# Fitting a nanobody to antibiotic biosynthesis monooxygenase

This site on antibiotic biosynthesis monooxygenase poses a mixed chemical problem. Its helices, strands and loop present aromatic rings and methionines beside charged and polar groups, so a binder must cover greasy surface while replacing the hydrogen bonds of the water it displaces. All structures and outcomes here are computed, not measured.

Target sequence: MAAFVQIIEYRTSKPDEVAALTEEFRKAREAAGDGEAPVRATTGQDRDDPGRFLSIVEFASYEAAMENSNRADTTEFAQKMMALCDGETKFHNLDVTQSMEYTR

Starting nanobody: QLQLVESGGGLVQAGGSLRLSCTASGFPFYMGWFRQGPGKEREFVASIFWNFNQTYYADSVKGRFTISRDNAKNTLYLQMNSLKSEDTAVYYCAKGKDVLSKDGLLDDDDVDVWGKGTRVTVSS

Structure prediction before any mutation:
């Protein structure tokens, strides 16, 4: 159950490289099996502005998100990501107030 | 609704040290310190972008000042060592917009919330 959500807005002209980097990071983190990791991460491309992407990253808690942010591998990943992005990166750091699962 | 409360200012001799504190009422990810010396414009000192544990410093304070954060206390710190008379200023805690520029510096125009300030006086 996610209690904290981080939404990251960015632009890139190299979406395939971003996807490859993200998948490499996910696999390395799972193989290591240590520490806190996101519960789920979803990335979408803006239909009306194809250079714009949003990554929605769910964490079990604010503390889990902060612990993840303090890891050296996260810092290295973020630096590589920023090198593939154009312009500023916008962050939304959200405490979850409601979470619903729709069945059927 | 975010409130920033600074403390730790005071009078100190040149070459001395002080640690400033800023207690936040929420969980800001982008925070920093600015200062305004007598007759001067407010200027950037240091910032921390917690999302990737990145810190940034003005050239005039690099190597002497250290910004840090205690997550358990929601408290931002500025450790000031090797203080000089030109460090005399009112120091302001600031919460930045959650936008990371390519150079990582927190611009005055990008501050959402300012603290009231704490005075630091460095005597020679």
């Amino acid at each position: 159950m996610a209690a904290f959500v981080q939404i990251i807005e960015y632009r890139t002209s190299k979406p395939d490289e971003v996807a490859a980097l993200t998948e490499e990071f996910r696999k390395a983190r799972e193989a290591a099996g240590d520490g806190e990791a996101p519960v789920r991460a979803t990335t979408g491309q803006d239909r009306d502005d194809p250079g714009r992407f949003l990554s929605i990253v769910e964490f079990a808690s604010y503390e889990a998100a902060m612990e993840n942010s303090n890891r050296a591998d996260t810092t290295e990943f973020a630096q590589k990501m920023m090198a593939l992005c154009d312009g500023e990166t916008k962050f939304h750091n959200l405490d979850v107030t409601q979470s619903m699962e729709y069945t059927r | 609704q975010l409130q920033l409360v600074e403390s730790g200012g005071g009078l100190v001799q040149a070459g001395g040290s002080l640690r400033l504190s800023c207690t936040a009422s929420g969980f800001p990810f982008y925070m920093g310190w600015f200062r305004q010396g007598p007759g001067k414009e407010r200027e950037f000192v240091a910032s921390i972008f917690w999302n990737f544990n990145q810190t940034y410093y003005a050239d005039s304070v690099k190597g002497r000042f250290t910004i840090s954060r205690d997550n358990a206390k929601n408290t931002l710190y500025l450790q000031m060592n090797s203080l000089k008379s030109e460090d005399t200023a009112v120091y302001y805690c600031a919460k930045g917009k959650d936008v990371l520029s390519k150079d990582g510096l927190l611009d005055d125009d990008d501050v959402d919330v300012w603290g009231k300030g704490t005075r630091v006086t460095v005597s020679s």

Numbering is sequential along each chain, not by an antibody scheme. Initially, binder Phe27 and Phe29 rest against target Tyr62, binder Phe49 and Phe52 meet target Phe91, and binder Asp98 and Leu100 pair backbones with target Phe91 and Thr89. Each round mutates the template, the best design so far.

## Round 1: W50F/S101K

Does W50F/S101K weaken the interaction?

Prediction: No, it tightens. Phe50 only grazes the helix where Trp50 lay against target Met66 and Asn70. Lys101 settles against target Glu88, which serine merely brushed. Opposite charges may help, though neither mutation is tested alone. Both enter the template.

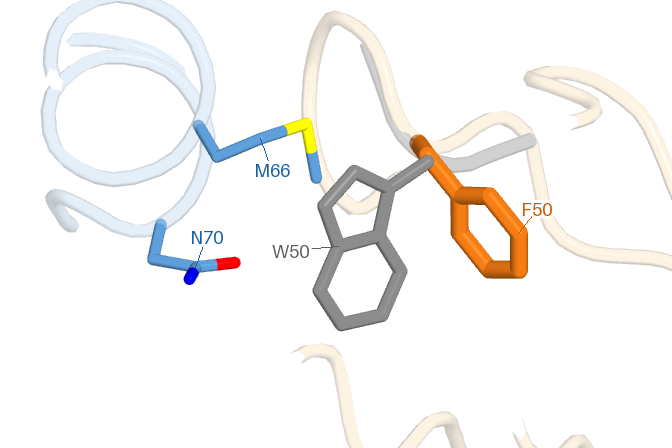
W50F beside target Met66 and Asn70, with the old side chain gray, the new one orange and target residues blue. Throughout, dashed lines are the polar contacts of just the one model drawn; a bond that most other predictions lack is treated as absent in the text.

## Round 2: F49W/K102V

Which way does affinity move with F49W/K102V?

Prediction: Sharply downward. In the template, Phe49 touches target Phe91 and Lys102 hydrogen-bonds to the backbone of target Cys85. Tryptophan is bulkier and valine cannot make that bond, but the variant cannot be placed reliably, so either explanation is conjecture. The template stays.

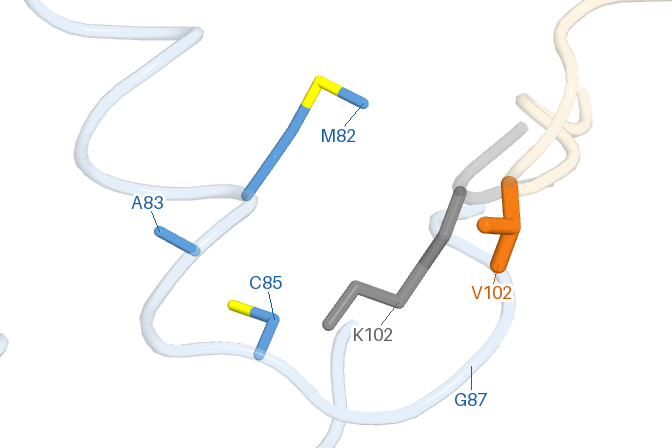
K102V near target Met82, Ala83, Cys85 and Gly87.

## Round 3: Q54F/V99I

Compared with the template, does Q54F/V99I improve binding?

Prediction: Yes, binding improves. Position 54 trades a hydrogen bond to target Gln79 for a ring lying across target Thr75, Ala78, Gln79 and Met82, plausibly burying more nonpolar surface. Ile99 keeps valine's contact with target Glu88 but not Lys90. Both mutations carry forward.

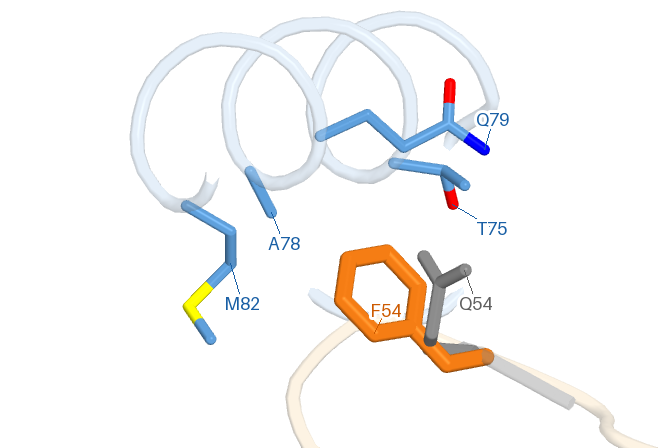
Q54F with target Thr75, Ala78, Gln79 and Met82.

## Round 4: F54H/I99Y

How is binding affected by F54H/I99Y?

Prediction: Very negatively. The more polar His54 only skims target Gln79 and Met82, giving up phenylalanine's broad coverage. Tyr99 reaches target Lys90 as well as Glu88, while binder Lys102 loses contacts with target Met82 and Gly87. Either disturbance could be costly, and neither mutation is kept.

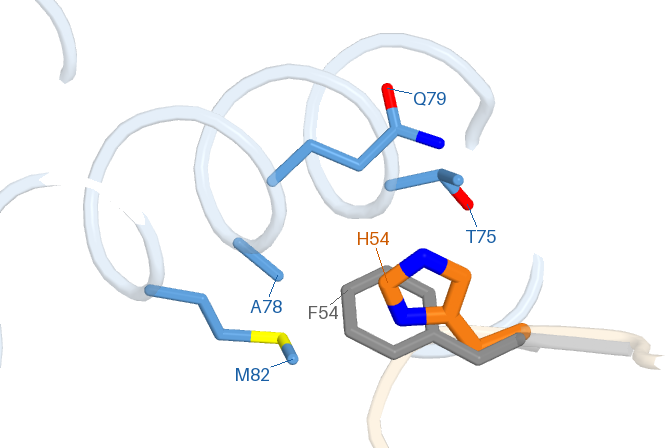
F54H with target Thr75, Ala78, Gln79 and Met82.

## Round 5: F54K/D98G

Is binding stronger or weaker with F54K/D98G?

Prediction: Weaker. Lys54 retains only a faint touch on target Gln79. Gly98 preserves the backbone bond to target Phe91 but loses aspartate's packing there. A new salt bridge from binder Lys101 to target Glu88 apparently fails to compensate, and the template stands.

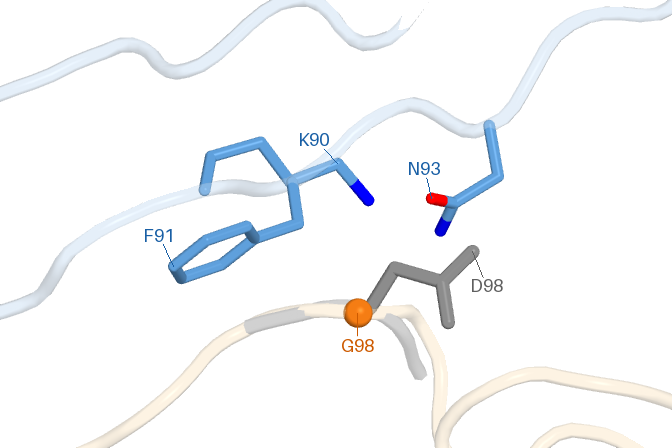
D98G beside target Lys90, Phe91 and Asn93.

## Round 6: F49S/F52T

Is F49S/F52T a gain or a loss for binding?

Prediction: Seemingly a large loss. Ser49 has no lasting contact, while Thr52 still meets target Ala78 and keeps its backbone bond to target Thr75. Neither touches target Phe91, suggesting that the aromatic cluster around it matters. The pair is dropped.

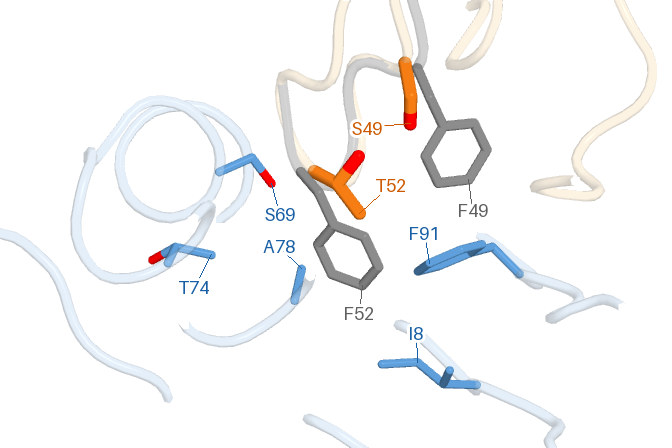
F49S/F52T around target Thr74, Ala78 and Phe91.

## Round 7: F49W/K102T

Does F49W/K102T weaken the interaction?

Prediction: Yes, greatly. Trp49 still meets target Phe91, but the short Thr102 touches only target Gly87, losing lysine's hydrogen bonds to the backbone of target Met82 and Cys85. As in round 2, added bulk and the missing amine cannot be separated. The template holds.

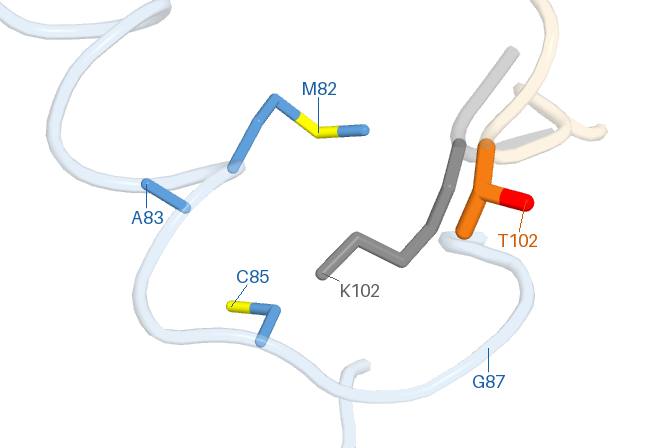
K102T near target Met82, Cys85 and Gly87.

## Round 8: N51Y/K102Y

In which direction does N51Y/K102Y move affinity?

Prediction: Downward. Tyr51 keeps asparagine's contacts with target Ser69, Phe91 and Asn93 and adds packing against Gln6. Tyr102, however, finds no stable partner, so losing lysine's bonds to the target backbone is a plausible cause. Neither mutation is retained.

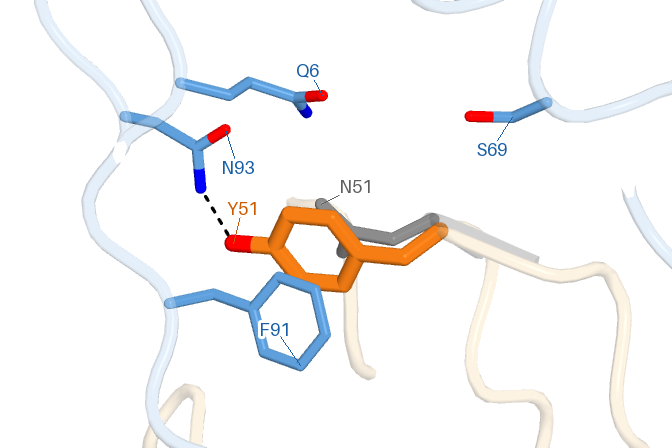
N51Y among target Gln6, Ser69, Phe91 and Asn93.

## Round 9: F29M/L100I

Does F29M/L100I bind better than the template?

Prediction: No, binding declines steeply. Phe29 spans target Phe4, Tyr62, Met66 and Asn93, whereas the flexible Met29 scarcely reaches Asn93, probably leaving that patch uncovered. Ile100 keeps leucine's contacts and adds target Phe91, though binder Lys102 slips from target Met82 and Gly87. The template is unchanged.

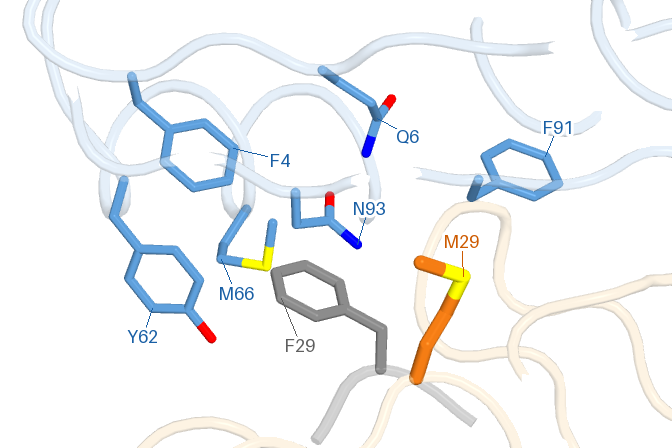
F29M among target Phe4, Tyr62, Met66 and Asn93.

## Round 10: F52L/L100S

What does F52L/L100S do to binding?

Prediction: It harms it badly. Leu52 has the same partners as phenylalanine. Ser100 keeps the backbone bond to target Thr89 but no longer covers target Met82. Lost hydrophobic burial is a reasonable inference, though the missing ring may also count. Both are discarded.

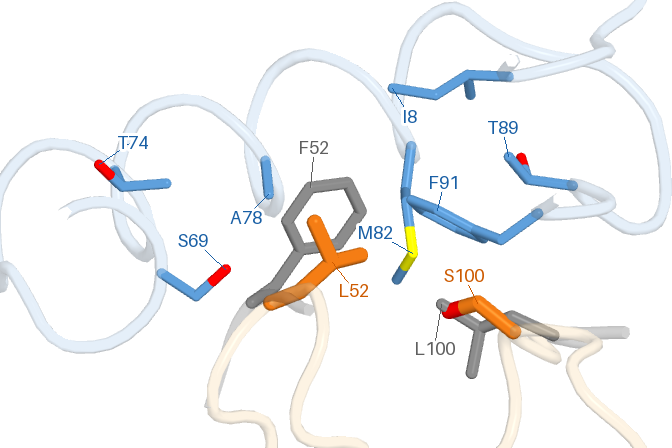
F52L/L100S with target Ala78, Met82, Thr89 and Phe91.

## Round 11: F50N/L100T

Which word fits binding with F50N/L100T, stronger or weaker?

Prediction: Much weaker. Asn50, like phenylalanine, only brushes the target helix around Ser69, and Thr100 retains leucine's contacts with target Met82 and Thr89. Binder Lys102 lets go of target Met82 and Gly87, but the contacts do not readily explain so large a drop. The template remains.

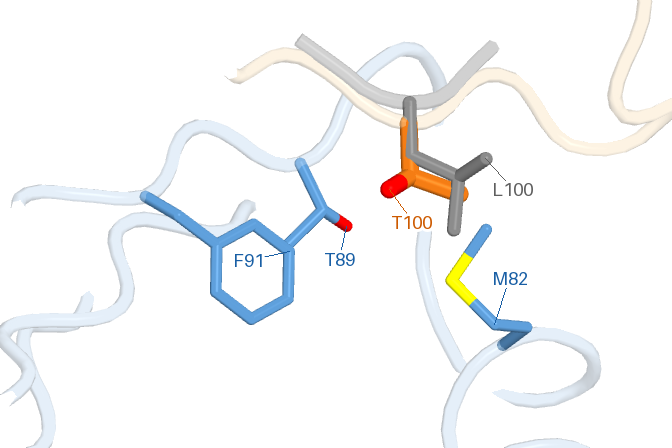
L100T beside target Met82, Thr89 and Phe91.

## Round 12: D107Y/D110Y

Would you call D107Y/D110Y a gain or a loss?

Prediction: Seemingly a gain. Neither aspartate holds a steady contact, nor does Tyr107, but Tyr110 hydrogen-bonds to target Glu88. Binder Lys101 also goes from packing against that glutamate to forming a salt bridge with it. Removing two negative charges may ease the approach to this acidic loop. Both mutations join the template.

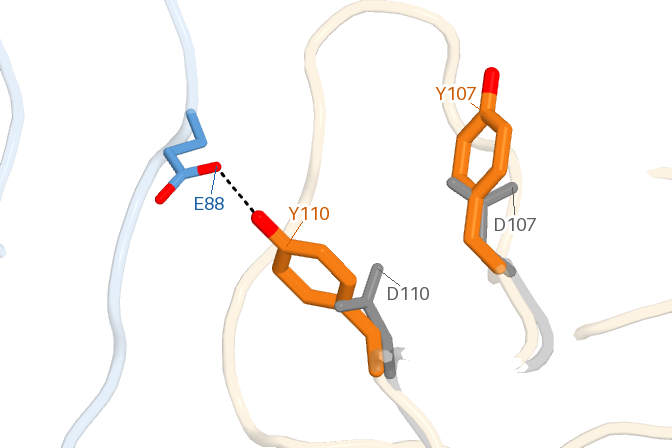
D107Y/D110Y with target Glu88.

## Round 13: I99V/K101S

Does I99V/K101S loosen the interaction?

Prediction: Yes, it weakens. Both positions return to their starting residues. Val99 touches target Glu88 and Lys90, as isoleucine does in this template, whereas Ser101 forfeits the salt bridge to Glu88. That makes the lost charge the likelier cause. The template keeps Ile99 and Lys101.

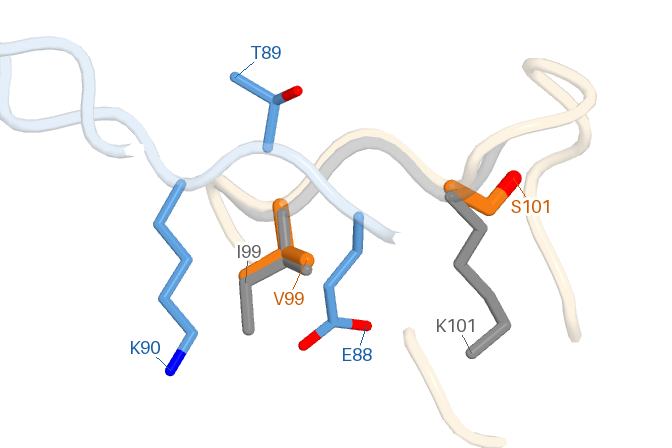
I99V/K101S beside target Glu88, Thr89 and Lys90.

## Round 14: F54K/D98G

Where does affinity go with F54K/D98G on the current template?

Prediction: Downward, as in round 5. Lys54 merely skims target Thr75 and Gln79 where the ring lay, and Gly98 keeps only the backbone bond to target Phe91. Glycine may also make the binder's loop floppier. The pair is again set aside.

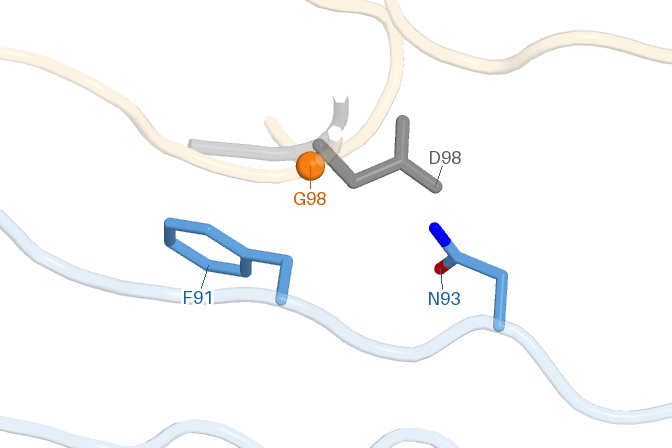
D98G beside target Phe91 and Asn93.

## Round 15: F49I/I99L

Relative to the template, is binding improved by F49I/I99L?

Prediction: No, it declines. Ile49 still meets target Phe91, and Leu99 still meets target Glu88 and Lys90, so the contacts leave the result unexplained. Side-chain shape or ring-to-ring packing may matter. The template stays.

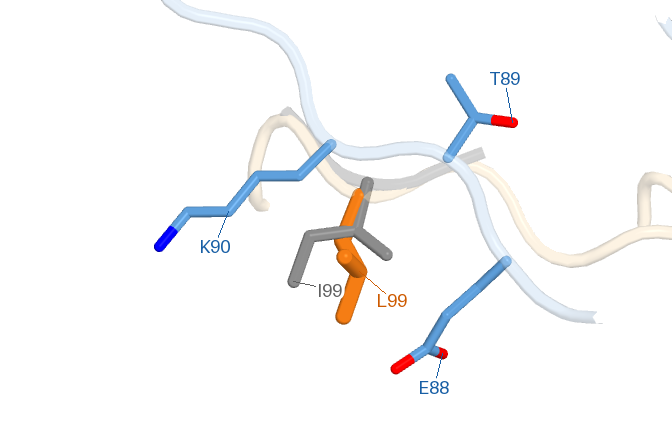
I99L beside target Glu88, Thr89 and Lys90.

## Round 16: F29T/N51H

How does F29T/N51H affect binding?

Prediction: Negatively. The small Thr29 leaves target Phe4 and Met66 and hardly reaches Tyr62 and Asn93. His51 keeps asparagine's hydrogen bonds, adds one to target Gln6 and leans on target Phe91, which seemingly cannot offset the missing ring. Neither mutation advances.

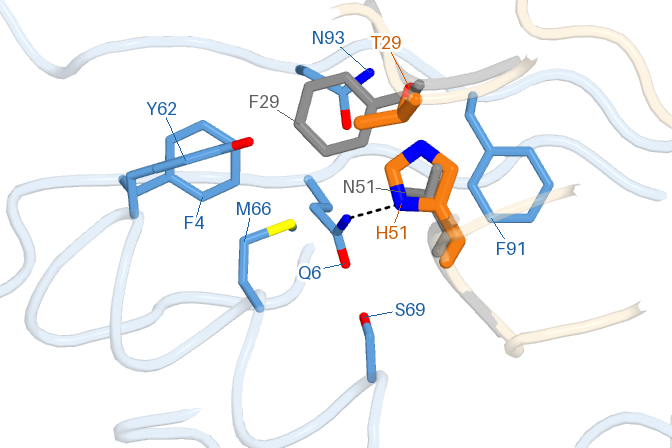
F29T/N51H among target Phe4, Gln6, Tyr62, Met66, Phe91 and Asn93.

## Round 17: F29T/K102M

Is the F29T/K102M variant a stronger or a weaker binder?

Prediction: Weaker. Of phenylalanine's contacts, Thr29 keeps only a slight one with target Asn93. Met102 lies along target Cys85, Asp86 and Gly87 but cannot donate lysine's hydrogen bond. Since F29T also appears in round 16's decline, the cost of K102M itself is uncertain. The template stands.

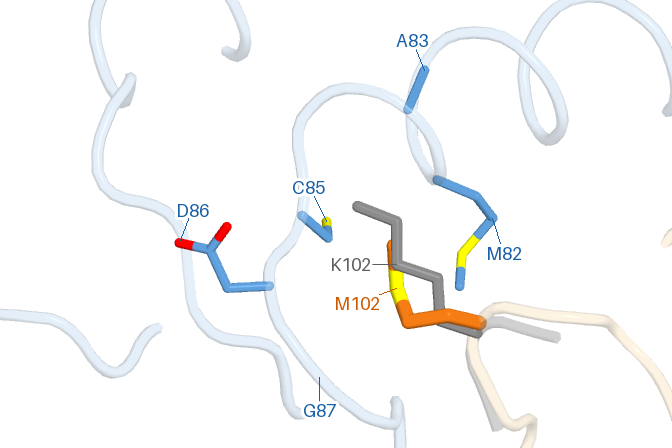
K102M near target Cys85, Asp86 and Gly87.

## The resulting design

The best design is the round 12 template, carrying W50F/Q54F/V99I/S101K/D107Y/D110Y. It is predicted to bind far better than the start, with a confidently modelled interface.

Final sequence: QLQLVESGGGLVQAGGSLRLSCTASGFPFYMGWFRQGPGKEREFVASIFFNFNFTYYADSVKGRFTISRDNAKNTLYLQMNSLKSEDTAVYYCAKGKDILKKDGLLYDDYVDVWGKGTRVTVSS

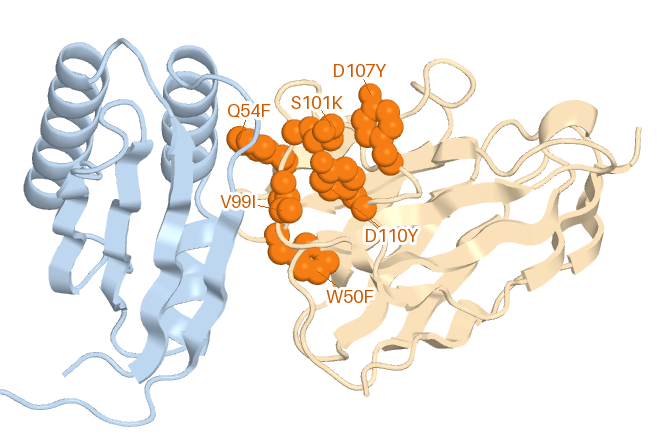
The final complex, with the target pale blue, the binder pale orange and side chains that differ from the start as orange spheres.

## What this target wants from a binder

Because mutations come in pairs, preferences at single positions are inferred. The predictions favor phenylalanine at binder position 29 over target Phe4, Tyr62 and Met66, at 49 and 52 around target Phe91, and at 54 along the target helix from Thr75 to Met82. Binder Asn51 supplies hydrogen bonds among these rings.

Along the target's strand and loop, they favor binder Asp98 and Leu100, which combine backbone pairing with packing, and an aliphatic Ile99 between them. Binder Lys101 and Tyr110 suit target Glu88, while binder Lys102 offers an amine to the backbone of target Cys85.

The predictions disfavor replacing those rings with smaller or more polar side chains, putting a polar residue at 100, or removing either lysine. Tryptophan at 49 appears only in variants predicted to be far weaker.